Our target was an LSM domain-containing protein from Paenibacillus, with this sequence: MEKQEIFMKGYINKVIKITFLDNLYVTGMYVDYYYSNNVIVLVPEDGHDDARLLIPLSAIKTIARWLH

The starting binder was a 126-residue nanobody: EVQLVESGGGLVQPGGSLRLSCAASGFTFEYHAMYWVRQAPGKGLEWVASIFRFRGITYYVDSVKGRFTISRDNAKKSLYLQMNSLRAEDTAVYYCARRGASFSGSGDLEGLLAYRGQGTLVTVSS

Computed backbone of the complex, before any changes:
């Protein structure tokens, strides 16, 4: 059986900055990863408690820790 | 209209303590990360501390780690900064801040400047 490793496991439950290909960005907590379609699940910095962003890796230019 | 009103600044001797407060209105406070930033005389804005919607996640600039504590009370729509072991270099106007839209595309501090109050002056002097 193939093992799937969680994408960027060291960043799980950390606040990160995701910069998109057009250089716009969002910040939030990296909480999950969907292997089937390579999607990061982000709880955005702002919004109500149920807010989630589902971000495909193909839309991402860079990912960094948010240290502010 | 978003309003942020800082209070609690004053004159204090080195080694002393102050507690800053920020009263927020005009937005759903608990949906937002909150920030303290400061501006020393003749200098630009410096990020000091952040507290996120998820209680227990906080960040501090290295120069204040161990001395300052950011906290919030969502029921009171209030943000706090406990400042201990104050130093002359902490002299500044302190602003409570909330980020603007995440899709601005500019540097991270520019987002922190979108909403801030009038500031409260902290002077640390012998």
């Amino acid at each position: 059986m193939e093992k799937q490793e969680i994408f960027m496991k060291g960043y799980i439950n950390k606040v990160i900055k995701i910069t998109f290909l057009d250089n716009l960005y969002v910040t939030g907590m990296y909480v999950d990863y969907y292997y089937s379609n390579n999607v990061i699940v982000l709880v955005p910095e702002d919004g109500h408690d149920d807010a989630r962003l589902l971000i495909p890796l193909s839309a991402i230019k860079t990912i960094a820790r948010w240290l502010h | 209209e978003v309003q942020l009103v800082e209070s609690g600044g004053g004159l204090v001797q080195p080694g002393g303590s102050l507690r800053l407060s920020c009263a927020a209105s005009g937005f759903t406070f608990e949906y937002h990360a909150m920030y303290w930033v400061r501006q020393a005389p003749g200098k630009g804005l410096e990020w000091v501390a952040s507290i996120f919607r998820f209680r227990g996640i906080t960040y501090y600039v290295d120069s204040v780690k161990g001395r300052f504590t950011i906290s919030r009370d969502n029921a009171k729509k209030s943000l706090y900064l406990q400042m201990n072991s104050l130093r002359a270099e902490d002299t500044a106007v302190y602003y409570c801040a909330r980020r603007g839209a995440s899709f601005s595309g500019s540097g991270d501090l520019e987002g922190l400047l979108a909403y801030r109050g009038q500031g409260t002056l902290v002077t640390v002097s012998s």

Every structure and outcome here was computed, so the rankings describe predicted interface quality and rest on no experiment.

The first variant, F54I, ranked worse than the starting design. Counting sequentially along each chain, the binder's Phe54 sat in CDR2, where it lay against the target's Met29 and Val43. With isoleucine there, the complex could not be modelled with confidence. Both side chains are hydrophobic, so this patch may have needed the reach and flat face of a ring.

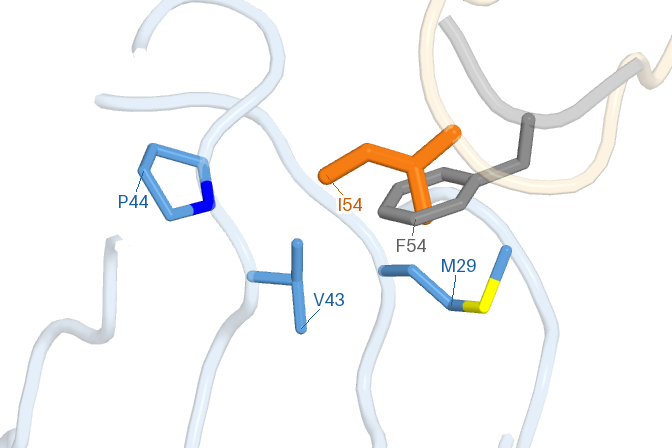
F54I is laid onto the earlier design's pose, with the old side chain in gray, the new one in orange and target Met29, Val43 and Pro44 in blue. Here and below, any dashes link polar atoms that lie close in one sampled model; the description keeps to bonds found in a majority of the models.

Y35H, in CDR1, was predicted to diminish binding. The binder's Tyr35 had made a hydrogen bond to the target's Glu45, and the variant had no reliable placement. Histidine can donate a hydrogen bond too, but it is shorter and probably could not span the same gap.

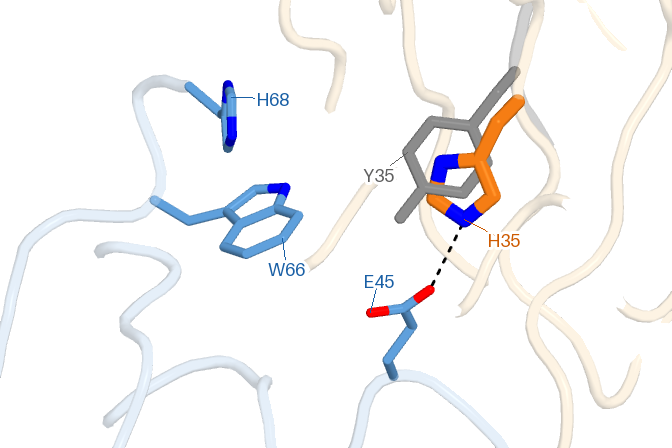
Y35H is shown beside target Glu45, Trp66 and His68.

Back in CDR2, F52V was inferior by the score. The ring of the binder's Phe52 had rested against the target's Val15, Glu45 and Trp66. Valine gave no trustworthy pose, plausibly because it removed much of that surface and offered no polar interaction in return.

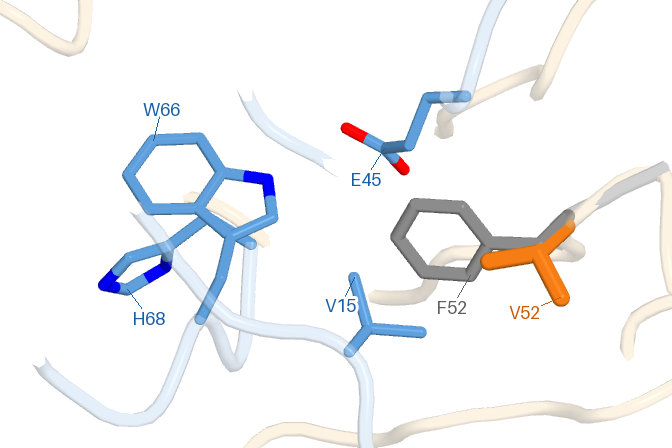
F52V appears among target Val15, Glu45, Trp66 and His68.

F54Y ranked about level with the start, which remained the running best. Tyrosine covered the target's Met29 and Val43 just as phenylalanine had, while a hydrogen bond to the target's Asp46 passed from the binder's Ala33 to its His32. Set this beside the isoleucine result, and the ring looks like the useful part, with the hydroxyl merely tolerated.

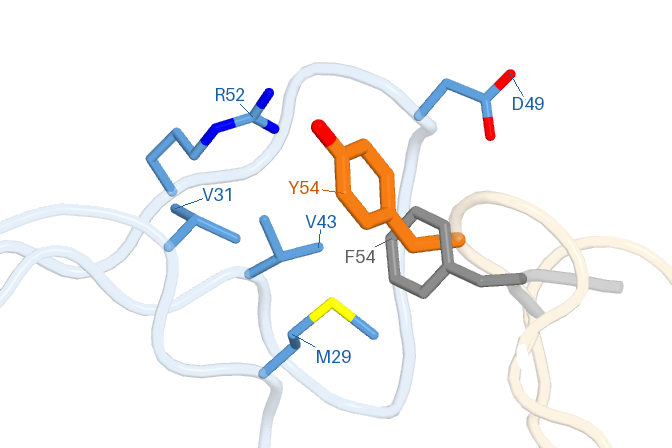
F54Y is shown with target Met29, Val31, Val43, Asp49 and Arg52.

Next came Y31D, which ranked worse. In CDR1, Tyr31 had formed a backbone-to-backbone hydrogen bond with the target's Gly47 and leaned on Gly47 and His48. The variant could not be placed confidently. Aspartate has less surface to offer, and it may also have been repelled by a target loop that already carried Glu45, Asp46 and Asp49.

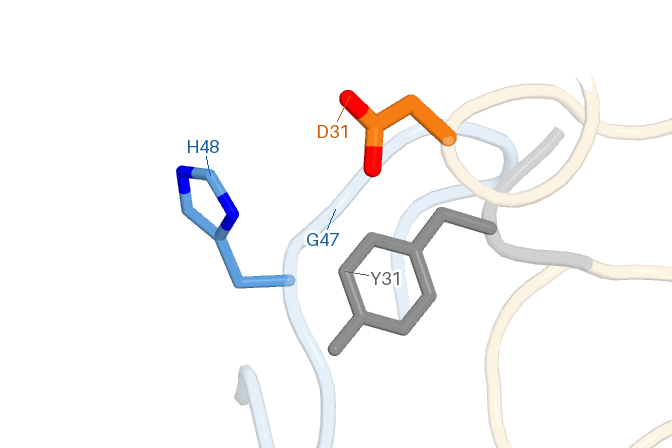
Y31D is seen next to target Gly47 and His48.

The double swap Y31S+Y59V was inferior to the start by the score. It removed the binder's ring beside the target's Gly47 and His48, along with the CDR2 ring that had touched the target's Val15, Leu67 and His68. No dependable pose emerged. Lost aromatic packing is a reasonable explanation, though we cannot divide the blame between the swaps.

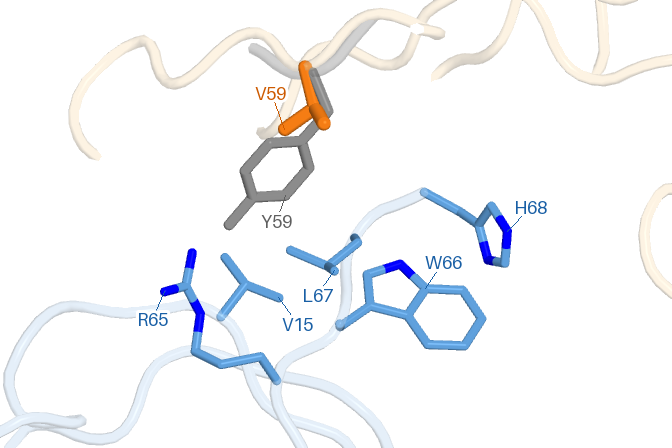
Y59V is laid onto the earlier design's pose near target Val15, Arg65, Trp66, Leu67 and His68.

With I57T, the design ranked worse. The binder's Ile57, in CDR2, had nestled against the target's Met29, and with threonine the model no longer settled on a clear arrangement. Threonine keeps the branched shape but is smaller and more polar, so it may have been a poorer partner for the greasy methionine.

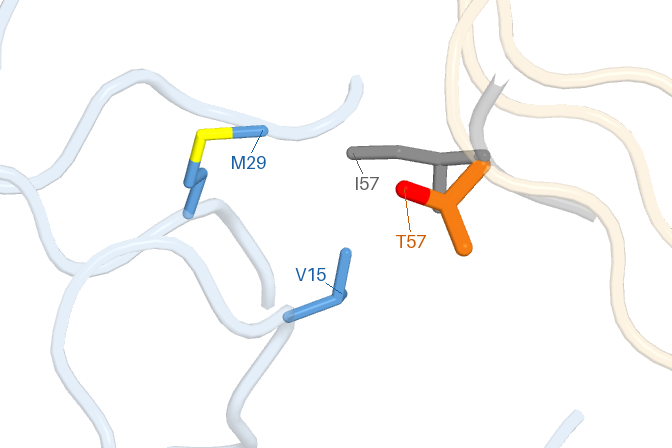
I57T is superimposed on the earlier design's pose beside target Val15 and Met29.

Y31F+Y59R was predicted to diminish binding, and its pose was uncertain. Phenylalanine kept a ring at binder position 31, while arginine put a flexible, charged chain where Tyr59 had met the target's Val15, Leu67 and His68. Arginine was the larger chemical change, but neither swap was tested alone.

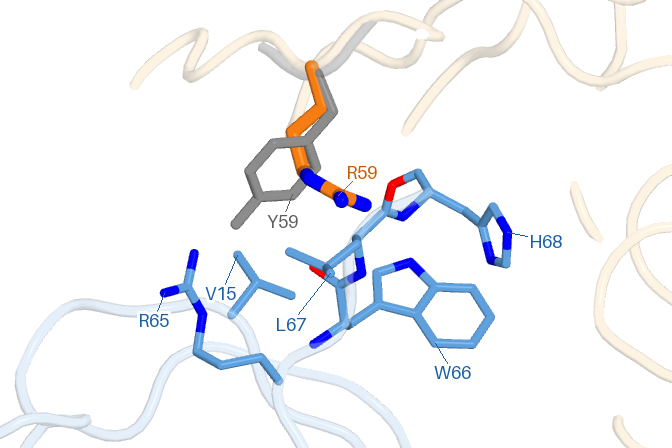
Y59R is overlaid on the earlier design's pose, with target Val15 and Arg65 through His68.

In CDR3, R99L ranked worse. The binder's Arg99 had formed a salt bridge with the target's Glu45 and hydrogen bonds with its Tyr25 and Thr27. A leucine side chain can do neither, which probably explains why the variant found no convincing position on the target.

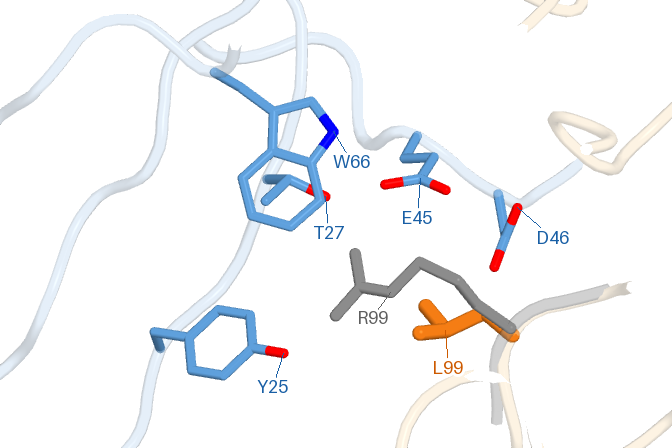
R99L is placed on the earlier design's pose beside target Tyr25, Thr27, Glu45, Asp46 and Trp66.

A33S, in CDR1, was superior by the score and became the running best. The binder's Ala33 had sat against the target's Glu45 and made a backbone hydrogen bond to its Asp46, and serine did the same. A small hydroxyl is a sensible neighbour for an acidic loop, but the unchanged contacts did not explain the gain.

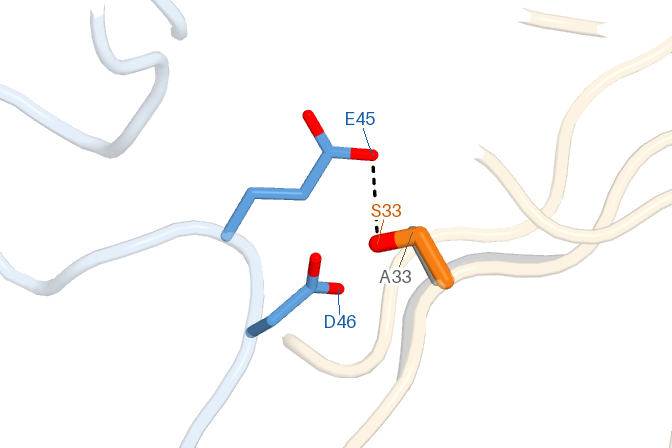
A33S is shown against target Glu45 and Asp46.

On that background, S102R+G105R was predicted to boost binding, and both swaps were carried forward. In the binder's CDR3, Ser102 had only grazed the target's Tyr25, and Gly105 had scarcely reached its Asn23. Now Arg102 lay against the target's Pro44 and hydrogen-bonded to the backbone of its Asp46. Arg105 rested on the target's Leu24 and bonded to the backbone of its Asp22. Long, positive side chains seem to have reached acidic loops that the small residues could not, although the credit belongs to the pair.

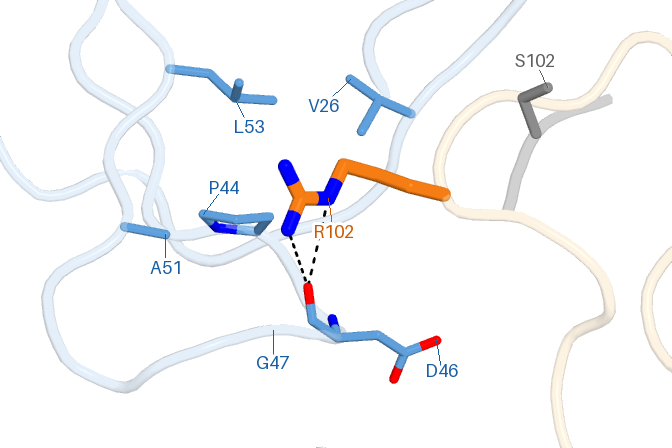
S102R is shown with the old binder laid onto the new pose, among target Val26, Pro44, Asp46, Gly47, Ala51 and Leu53.

S50D ranked worse than this new running best. In CDR2, Ser50 had hydrogen-bonded to the backbone of the target's His68, and aspartate bonded to both Trp66 and His68. Elsewhere the binder's Arg99 and Arg102 picked up contacts, but its His32 slipped off the target's Asp46, and its Ser33 lost hydrogen bonds to Glu45 and Asp46. The local gain may have been outweighed by that loosening of CDR1, or by the cost of tucking a charge into the interface.

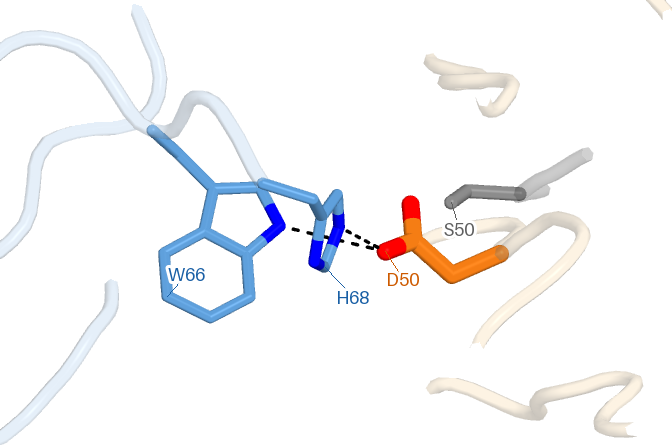
S50D appears beside target Trp66 and His68.

I57P made little difference to the score and was not kept. In the running best, the binder's Ile57 touched the target's Val15, whereas proline touched Met29. The binder's Phe52 also shifted, leaving the target's Trp66 for Gly28 and Met29, and some hydrogen bonds to the acidic loop were rearranged. Taken with the threonine result, this suggests that position 57 cared more about being nonpolar than about an exact shape.

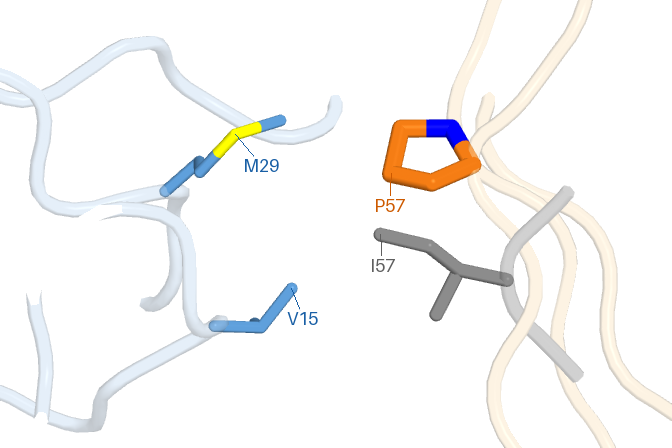
I57P is seen with target Val15 and Met29.

R99Y ranked far worse than the running best. The swap took away the salt bridge between the binder's Arg99 and the target's Glu45, and no credible complex was obtained. Tyrosine is large and can hydrogen-bond, yet like leucine it failed to stand in for arginine. The likeliest reading is that this position needed its positive charge.

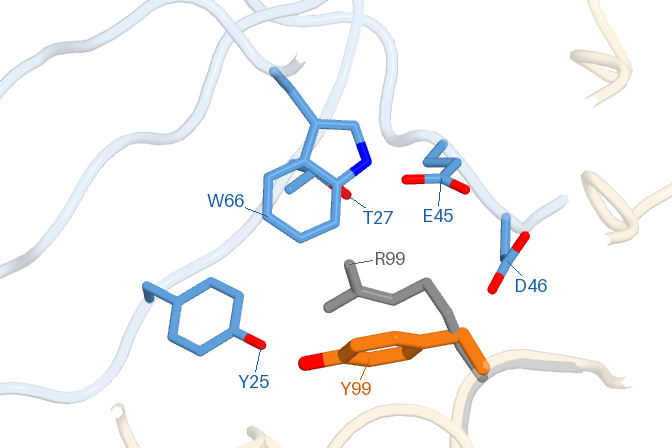
R99Y is laid onto the earlier design's pose among target Tyr25, Thr27, Glu45, Asp46 and Trp66.

With F52K, predicted binding was about unchanged, and the running best kept its phenylalanine. That ring had lain against the target's Val15, Glu45, Trp66 and His68. Lysine gave up most of this packing, but formed a salt bridge with Glu45 and a hydrogen bond to the backbone of His68. Farther away, the binder's Ser33 and Arg105 lost their bonds to the target's Asp46 and Asp22, respectively. The new polar contacts appear to have paid for the missing ring, a trade that valine could not make.

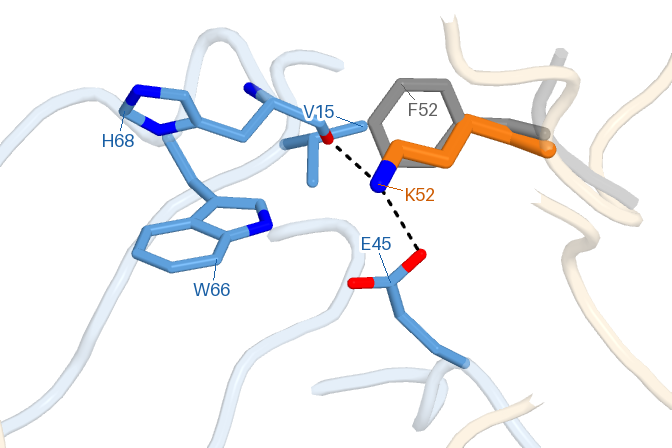
F52K is shown among target Val15, Glu45, Trp66 and His68.

The pair R53H+S104Y was inferior by the score. In CDR2, Arg53 had hydrogen-bonded to the backbone of the target's Pro44 and Glu45 and made a salt bridge with its Asp49. Histidine kept the bond to Pro44 and still touched Glu45, but the salt bridge was gone. In CDR3, Tyr104 met the target's Tyr25 just as Ser104 had, backbone hydrogen bond included. The contacts therefore pointed toward position 53, though this variant did not isolate it.

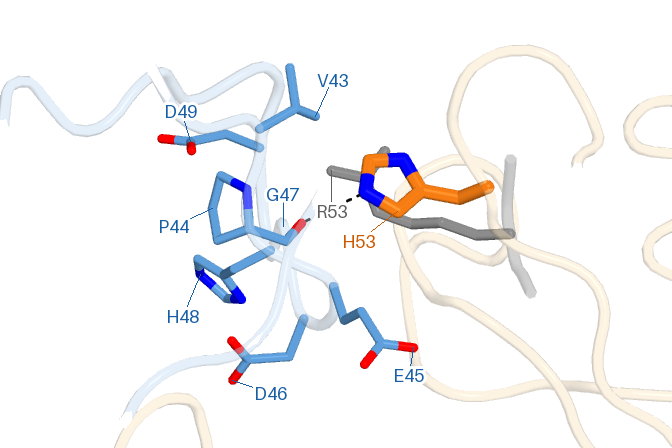
R53H appears alongside target Val43 through Asp49.

R102W was predicted to diminish binding. The binder's Arg102 had rested on the target's Pro44 and bonded to the backbone of its Asp46. Tryptophan lay on the target's Val26 and Leu53 instead, and the binder's Leu112 lost touch with the target's Trp66. The new hydrophobic contact apparently did not make up for letting go of the acidic loop.

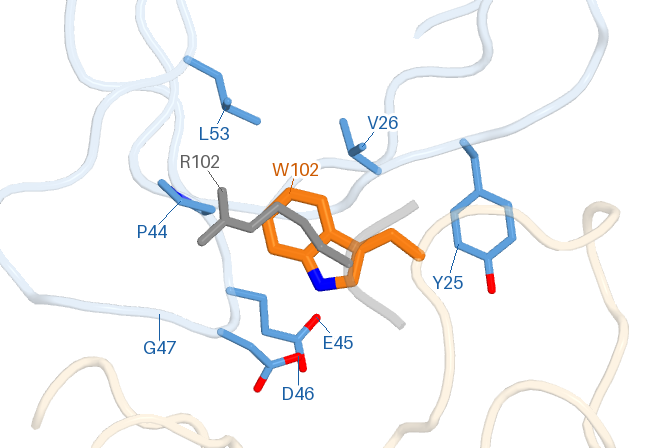
R102W is seen with target Tyr25, Val26, Pro44 through Gly47, and Leu53.

The single swap R53Y ranked worse. Tyrosine lay along the target's Val43, Glu45 and Gly47 and preserved the hydrogen bond to the backbone of Pro44. It lacked arginine's salt bridge with Asp49 and its bond to the Glu45 backbone, and the binder's Phe52 and Phe54 came away from the target's Trp66 and Val15, respectively. As with histidine, a ring seemed unable to replace a charged group that could bond in several directions at once.

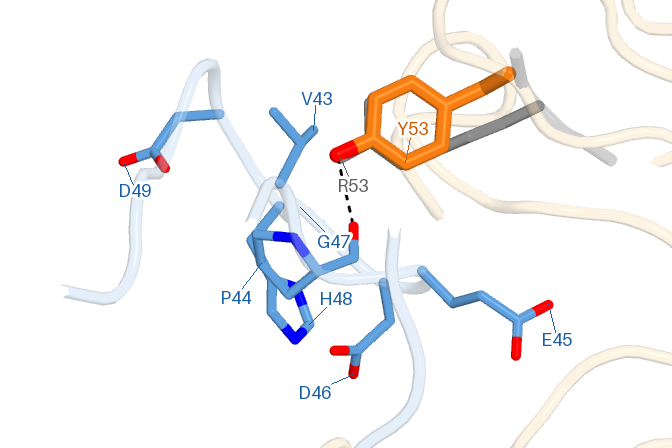
R53Y is shown against target Val43 through Asp49.

G107S, in CDR3, was far superior by the score and became the running best. The binder's Gly107 had made no lasting contact with the target, and serine only brushed its Tyr25, so direct contact did not explain a gain this large. Nearby, the binder's Arg102 gained packing and a salt bridge with the target's Asp46, and its Phe103 reached the target's Leu24, while its His32 and Ser33 gave up contacts with Asp46. Serine allows the backbone less freedom than glycine, so it may have steadied CDR3 in a shape that presented those neighbours well.

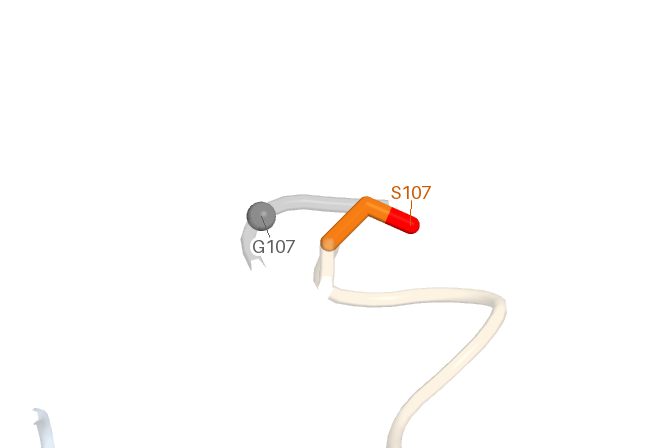
G107S is shown with no target residue close enough to be drawn.

The best design overall was therefore A33S+S102R+G105R+G107S. It ranked far better than the start, and its interface was predicted with confidence. This was its sequence: EVQLVESGGGLVQPGGSLRLSCAASGFTFEYHSMYWVRQAPGKGLEWVASIFRFRGITYYVDSVKGRFTISRDNAKKSLYLQMNSLRAEDTAVYYCARRGARFSRSSDLEGLLAYRGQGTLVTVSS

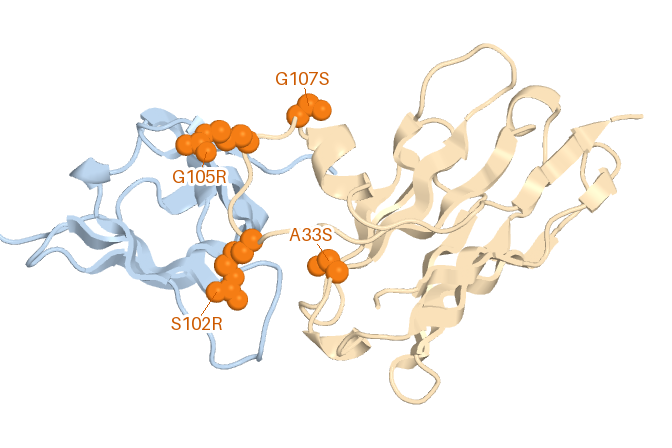
The whole final complex is shown with the target in pale blue, the binder in pale orange and the side chains that differ from the start as orange spheres.

So what does this target want from a binder? Above all, the predictions favored positive charge and hydrogen-bond donors around its acidic loop. Binder arginines at positions 99, 102 and 53 paired with the target's Glu45, Asp46 and Asp49, respectively, while the binder's Ser33 and Tyr35 hydrogen-bonded to Glu45. In the best design, CDR3 also ran along a target strand, with Phe103 on the target's Phe20, Leu24, Val26 and Leu53 and the backbone of Ser104 paired with its Tyr25. The binder's Arg105 and Asp108 added salt bridges to the target's Asp22 and Lys17, and serine was strongly preferred to glycine at 107, perhaps for the shape of the loop.

Around those polar contacts, the predictions favored a ring at binder position 54 over the target's Met29 and Val43, and keeping the tyrosines at 31 and 59, although 59 was only ever changed together with 31. Position 52 accepted phenylalanine or lysine, and 57 accepted isoleucine or proline. They argued against trading the binder's interface rings for smaller side chains, putting aspartate at 31 or 50 or threonine at 57, and replacing the arginines at 53, 99 or 102 with uncharged residues.